The site on this target, a YdhG-like domain-containing protein from Arthrobacter, poses a problem of mixed chemistry. Small nonpolar side chains on its helices and loops lie among acidic and basic ones, so a binder has to cover the greasy parts without stranding a charge away from water. The binder here is a nanobody, numbered sequentially along its chain. All structures and outcomes below come from a structural model, and they remain predictions that no measurement has verified.

Target sequence: MADTIDEYIGALDEGLKEAAAKARRVIDAGLPEAESRMWHGHPVWFLDGEPVALLKAYSKYVTFGLWKGQQIKDPSGKLEAGSRRMASVKLASEQYVDEQLFADWLRQARELEQES

Starting nanobody: QVQLVESGGGLVQAGGSLRLSCAASGRTVSFAVMAWFRQAPGKEREFVAAVTDDGFTVYADSVKGRFTISRDNAKNTVFLQMNSLKPEDTAVYYCAAFESYGTRGSRNRLAYWGQGTQVTVSS

At the start, the binder's Phe37, Phe47 and Phe98 gather around target Pro32, and its CDR2 lies against the helix carrying target Ala29. In CDR3, Arg107 and Arg109 form salt bridges with target Asp6 and Asp28, respectively. Each round mutates the parent sequence, meaning the best design so far, and is compared with it.

The first round pairs F56E with N108S, and in a word the prediction is worse, by a wide margin. In the parent, Phe56 of CDR2 covers target Arg25, Val26, Ala29 and Glu99, while Asn108 of CDR3 only grazes target Glu35. The variant cannot be placed reliably on the target. A carboxylate on a largely nonpolar patch, next to another acid, is a plausible cause, but the two mutations are not separated. Neither is kept.

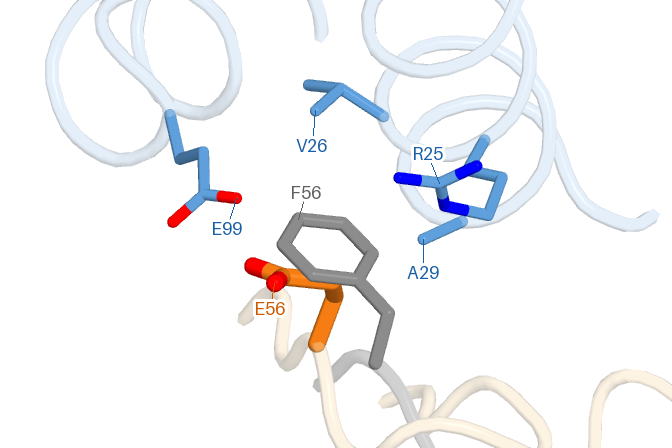
F56E is shown with target Arg25, Val26, Ala29 and Glu99, with the old side chain gray, the new one orange and target residues blue, as in all close-ups. Dashes in these pictures mark polar contacts in a single prediction; a bond that most other predictions lack is treated as absent in the text.

Introducing D54F and G105I is predicted to lower binding sharply. Asp54 in CDR2 only brushes target Arg25, and Gly105 in CDR3 is equally marginal to target Asp3. With both replaced by bulky hydrophobic residues, no dependable complex emerges. Such faint contacts do not explain so large a loss, and the parent sequence stands.

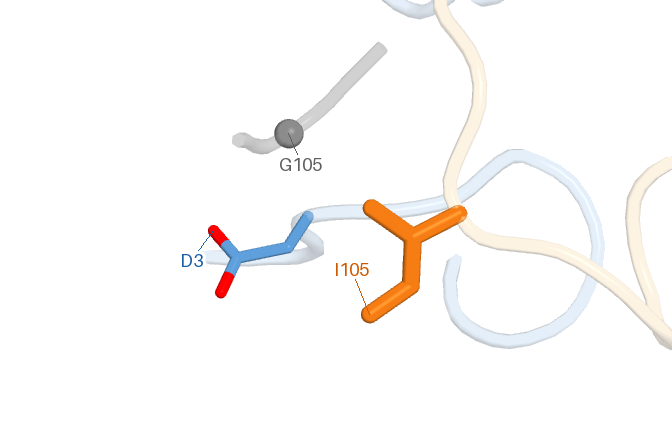
G105I is shown near target Asp3, with the variant laid onto the earlier design's pose.

For the variant with V33F and R107G, predicted affinity falls. Val33 in CDR1 sits at the edge of contact with target Asp28, Ala29 and Pro32. Binder Arg107 pairs with target Asp6, though it also lies near the like charge of target Arg24. The variant's placement is uncertain, perhaps through crowding by the new ring, loss of the salt bridge, or both. The pair is dropped.

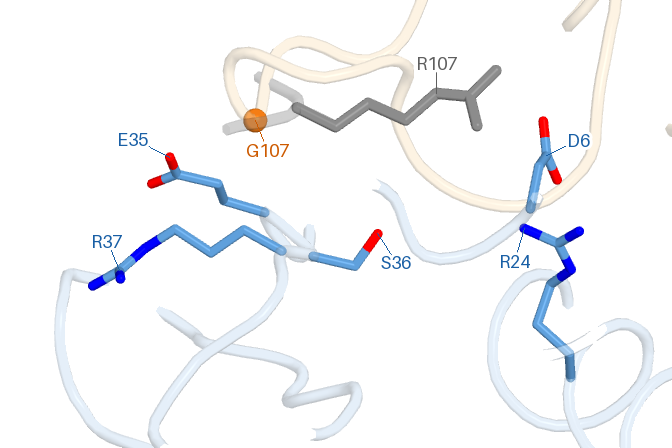
R107G is shown with target Asp6, Arg24, Glu35, Ser36 and Arg37.

Variant D54Q, set against the parent sequence, has lower predicted affinity. The mutation removes a negative charge from the fringe of target Arg25, and the model no longer settles on a binding mode. That slight original contact says little about why. Asp54 stays.

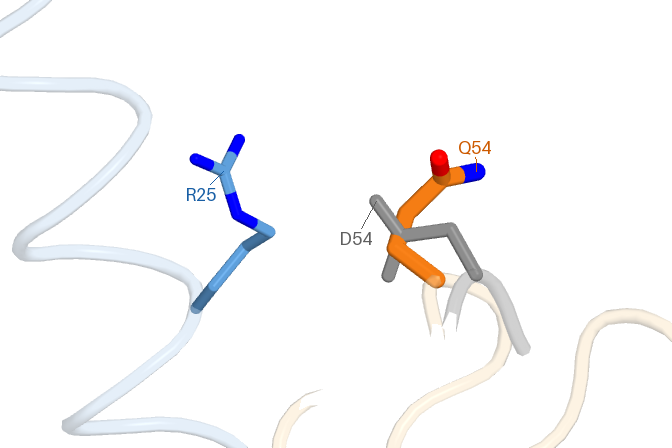
D54Q is shown beside target Arg25.

Were the binder to take on F56M and L110G, the expected result would be improved binding. Met56 keeps the contacts with target Val26 and Glu99, while position 110 in CDR3 has no consistent partner before or after. The binder shifts on the target: its Val33 meets target Asp28, its Gly102 backbone hydrogen-bonds to target Asp6, and its Arg107 is no longer close to target Arg24. A flexible methionine and a freer loop may allow this reseating, though neither can be credited alone. The double mutant becomes the parent sequence.

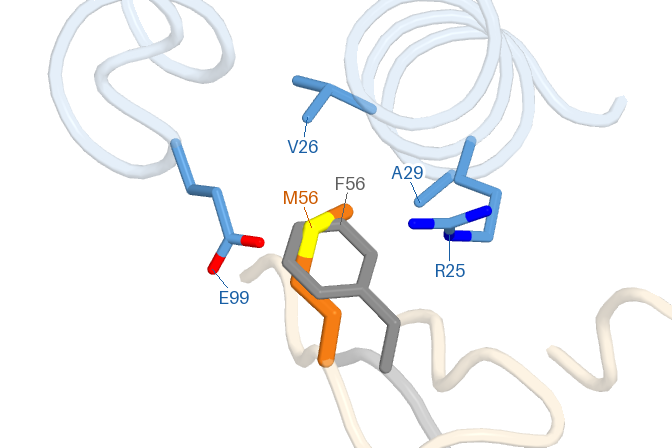
F56M is shown with target Arg25, Val26, Ala29 and Glu99.

Should Y101H be made, recognition of the target is predicted to improve. Tyr101 in CDR3 rests against target Arg24 and hydrogen-bonds to target Ser36. His101 lies against both and hydrogen-bonds to both. The smaller imidazole, able to donate and accept hydrogen bonds, seems to suit this polar recess better. The mutation is carried forward.

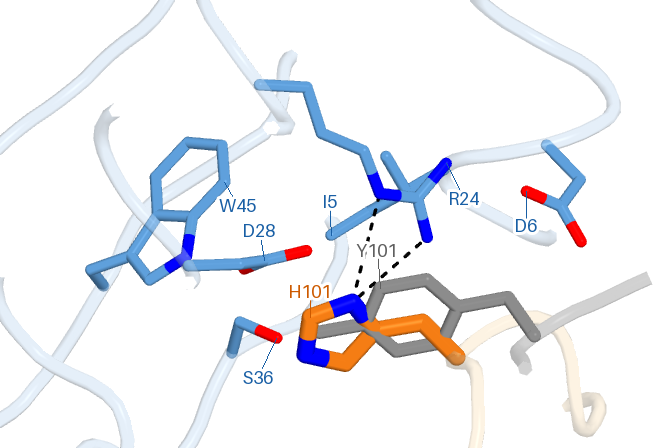
Y101H is shown with target Ile5, Asp6, Arg24, Asp28, Ser36 and Trp45.

Summed up in a word, M56L is neutral in the model. Leucine holds target Val26 and Glu99 as methionine does, but gives up Ala29. Nearby, binder Val58 picks up target Gly30. The patch apparently accepts either medium-sized hydrophobic side chain, and with nothing gained, Met56 remains.

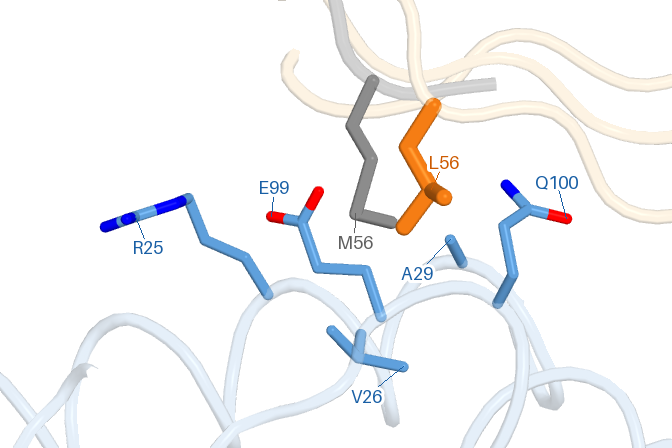
M56L is shown with target Arg25, Val26, Ala29, Glu99 and Gln100.

Introducing V58L together with R104N is expected to weaken binding. Leu58 in CDR2 touches target Ala29 and Ala103 just as valine does, so its extra carbon finds no new partner. In CDR3, Asn104 loses the arginine's glancing contact with target Thr4, and binder Asn108 comes away from target Glu35. A tighter fit at 58 or the lost positive charge at 104 could be responsible. Both are discarded.

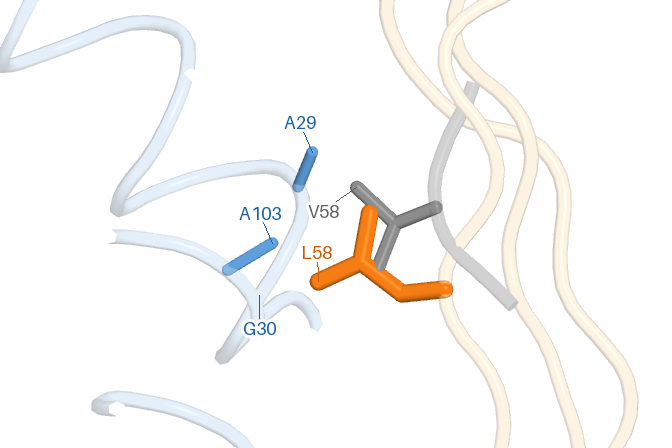
V58L is shown with target Ala29, Gly30 and Ala103.

For the F98K variant, computed affinity rises markedly. Phe98 in CDR3 simply lies against target Pro32 and Glu33. Lys98 instead forms a salt bridge with target Asp28 and hydrogen-bonds to the backbone of target Leu31 and Ala34. A carboxylate and backbone carbonyls make a good nest for an ammonium group, which likely explains the gain. The binder's Val33 and Ala35 also close onto target Pro32, and its Ala50 onto target Ala29, although its Asp61 loses a salt bridge with target Arg107. F98K joins the parent sequence.

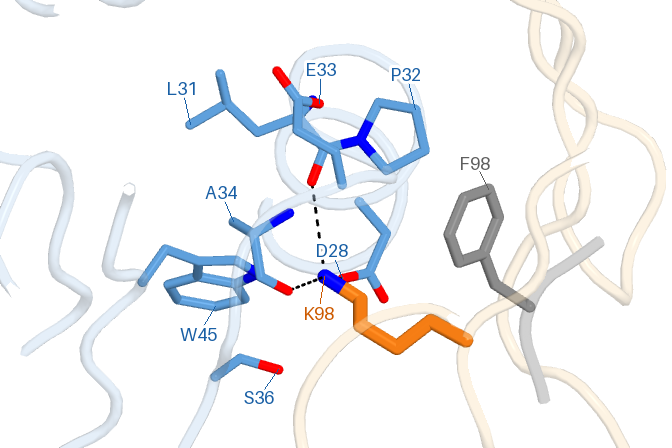
F98K is shown with target Asp28, Leu31, Pro32, Glu33, Ala34, Ser36 and Trp45.

The variant carrying K98I and G102R comes out below the parent sequence in predicted affinity. Ile98 touches target Asp28 and Pro32 but cannot supply the lysine's salt bridge or hydrogen bonds. Arg102 loses the glycine's backbone bond to target Asp6 and only skims target Thr4 and Ser36. Each mutation gives up a polar anchor, so either may contribute, and neither is retained.

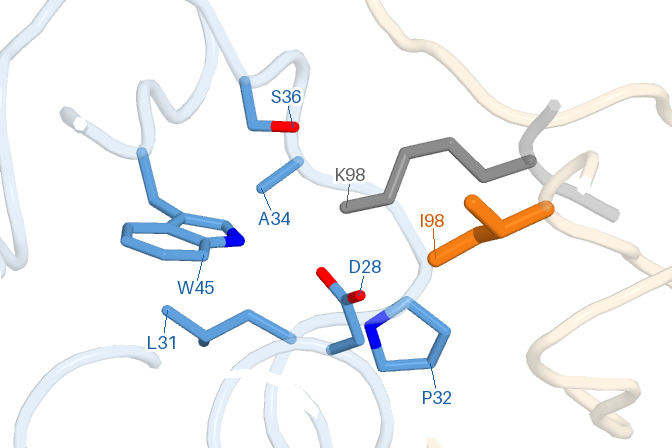
K98I is shown with target Asp28, Leu31, Pro32, Ala34, Ser36 and Trp45.

Were the binder to acquire M56K, the predicted result would be a large loss of binding. Lys56 makes a salt bridge with target Glu99 but abandons methionine's contacts with target Arg25 and Val26. The rest of CDR2 loosens too: Thr52 and Asp54 lose contact with target Arg25, and Asp53 loses its salt bridge to target Arg24. Nonpolar coverage seems to be worth more here than an ion pair, and lysine may also be repelled by Arg25. Met56 is kept.

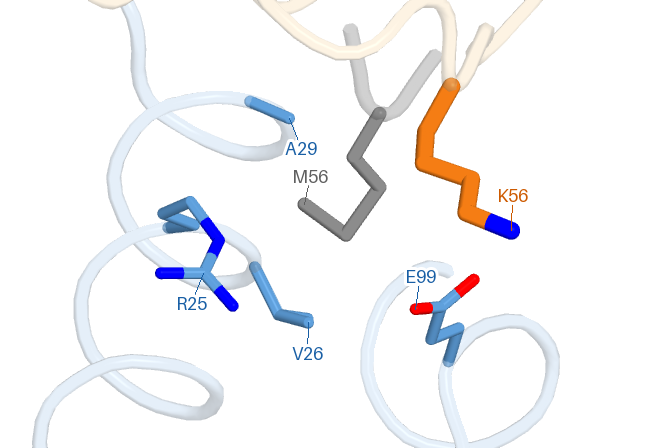
M56K is shown with target Arg25, Val26, Ala29 and Glu99.

Should A50N be made, modelled recognition of the target deteriorates severely. The methyl group of Ala50 in CDR2 fits against target Ala29 and Pro32, and with asparagine there the model finds no trustworthy arrangement. A larger, polar amide probably has neither room nor hydrogen-bond partners in this spot. The parent sequence is unchanged.

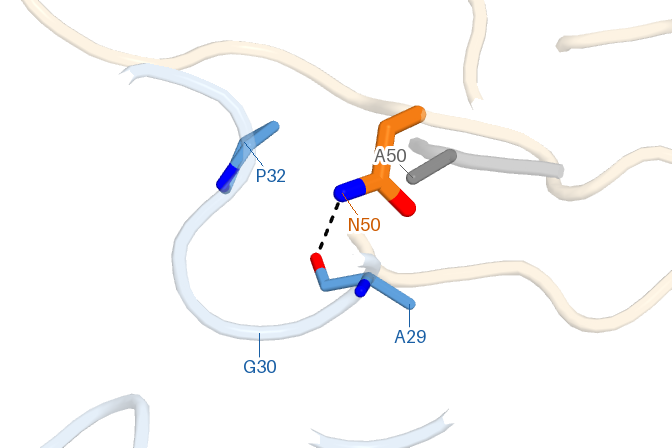
A50N is shown with target Ala29, Gly30 and Pro32.

The one-word forecast for G102S is neutral. Serine preserves the backbone hydrogen bond to target Asp6 and adds some contact with the same residue. Because the bond comes from the main chain, a small side chain apparently makes little difference. Gly102 stays.

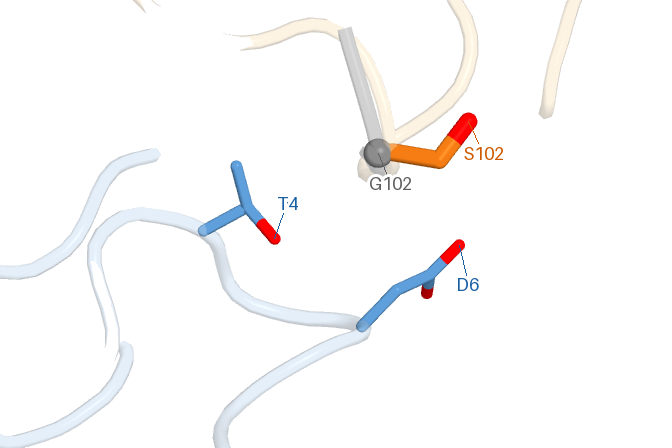
G102S is shown with target Thr4 and Asp6.

Introducing G110A is predicted to leave binding intact. Gly110 just reaches target Ala34 and Glu35, and alanine just reaches Glu35. Elsewhere, binder His101 and Asn108 gain hydrogen bonds to target Asp6 and Glu35, respectively, while CDR2 loses some hold on target Arg24 and Arg25. These changes appear to cancel, and the mutation is not adopted.

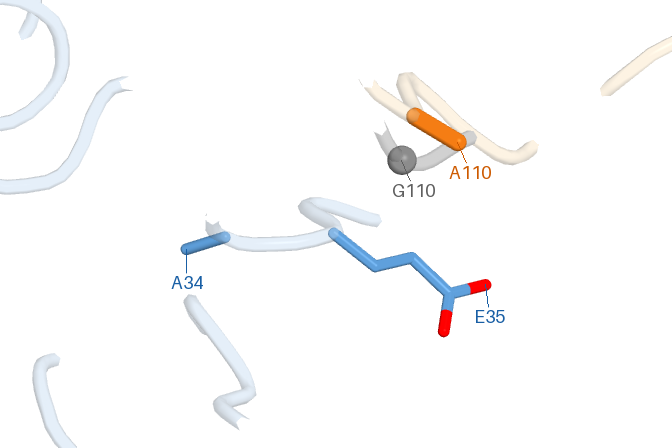
G110A is shown with target Ala34 and Glu35.

With K98W and A111H, predicted affinity falls steeply. Trp98 lies against target Pro32 and Glu33 and hydrogen-bonds to the Pro32 backbone, but the lysine's links to target Asp28, Leu31 and Ala34 are gone. His111 in CDR3 loses alanine's faint touch on target Pro32 and Glu33. The binder shifts, pulling its Ala35, Ala50 and Thr52 off target Pro32, Ala29 and Arg25, respectively. This fits a preference for lysine at 98, though His111 may share the blame. Both are rejected.

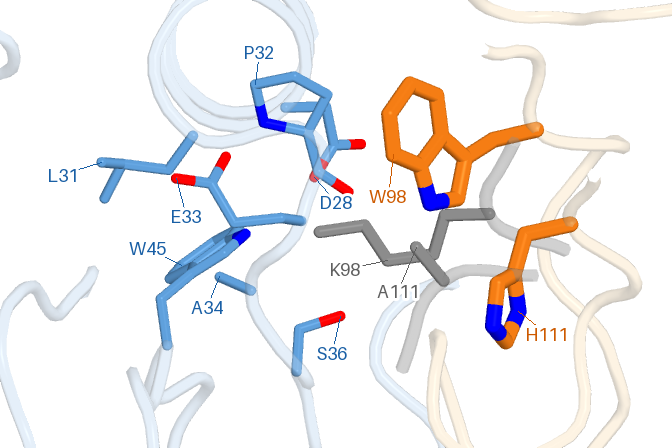
K98W and A111H are shown with target Asp28, Leu31, Pro32, Glu33, Ala34, Ser36 and Trp45.

Variant D54L is similar to the parent sequence in computed affinity. In this background Asp54 both touches target Arg25 and forms a salt bridge with it. Leucine keeps only the contact, presumably along the arginine's aliphatic stem, and the backbone of binder Thr57 gains a hydrogen bond to target Gln100. The salt bridge thus looks dispensable here, so charge alone is a doubtful explanation for the earlier D54Q result. Asp54 is retained.

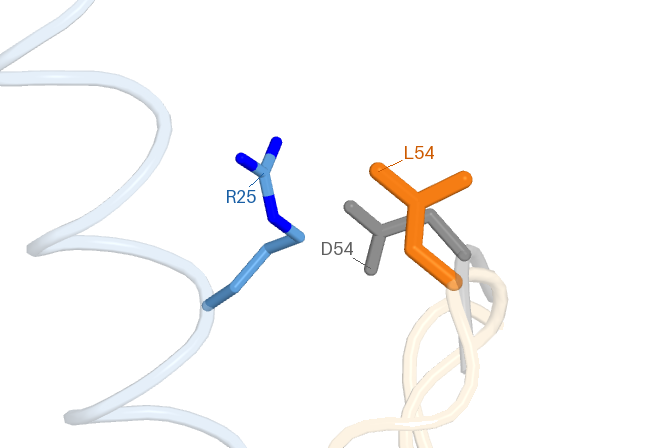
D54L is shown beside target Arg25.

Were the binder to take on G110Q, no real change in binding would be expected. Glutamine makes fuller contact with target Glu35 than glycine does, and binder Asn108 hydrogen-bonds to that residue, but CDR2 again loses contacts with target Arg24 and Arg25. Position 110 seems to be a tolerant edge of the interface, and Gly110 remains.

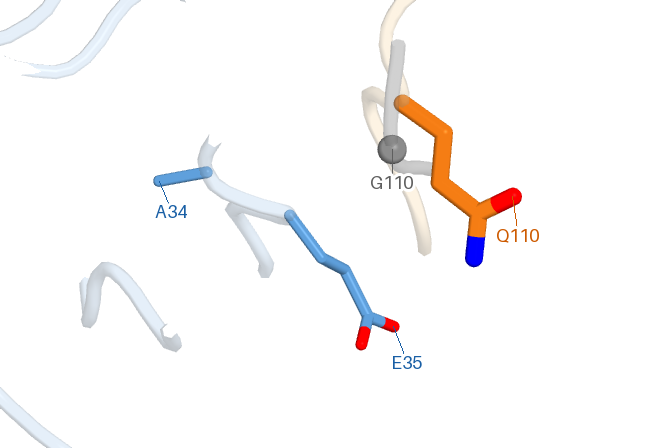
G110Q is shown with target Ala34 and Glu35.

The best design overall carries F56M, F98K, Y101H and L110G. It is predicted to bind far better than the starting nanobody, and its interface is modelled with confidence.

Final nanobody: QVQLVESGGGLVQAGGSLRLSCAASGRTVSFAVMAWFRQAPGKEREFVAAVTDDGMTVYADSVKGRFTISRDNAKNTVFLQMNSLKPEDTAVYYCAAKESHGTRGSRNRGAYWGQGTQVTVSS

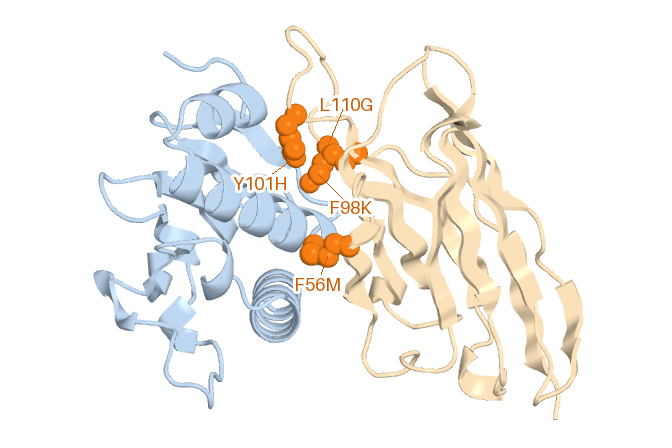
The whole final complex is shown with the target pale blue, the binder pale orange and the side chains that differ from the start as orange spheres.

The predictions favor a binder that pairs a close nonpolar fit around target Ala29 and Pro32 with well-placed polar groups near target Asp28. In the final model, the binder's Val33, Ala35, Phe37, Phe47 and Ala50 surround Pro32, while its Ala50, Thr52 and Val58 cover Ala29. Position 50 appears to need a small nonpolar side chain, and position 56 a hydrophobic one such as methionine or leucine over target Val26. The clearest single gain comes from lysine at 98, which engages Asp28 and the neighboring target backbone. Histidine is preferred to tyrosine at 101, where it ends up against target Ile5 and Arg24 and hydrogen-bonded to Asp28. Glycine or serine at 102 keeps the backbone bond to target Asp6.

Around this core, binder Asp53 pairs with target Arg24, binder Arg104 with target Asp3 and Glu7, and binder Arg109 with target Glu35, though none is tested alone. Position 110 accepts glycine, alanine or glutamine, and position 54 accepts leucine in the improved background. The predictions argue against a charge at 56, a larger polar residue at 50, and hydrophobic replacements for Lys98, although those replacements are only tried alongside other mutations. A new salt bridge is favored where it leaves the nonpolar fit intact, and is a poor trade where it disrupts that fit.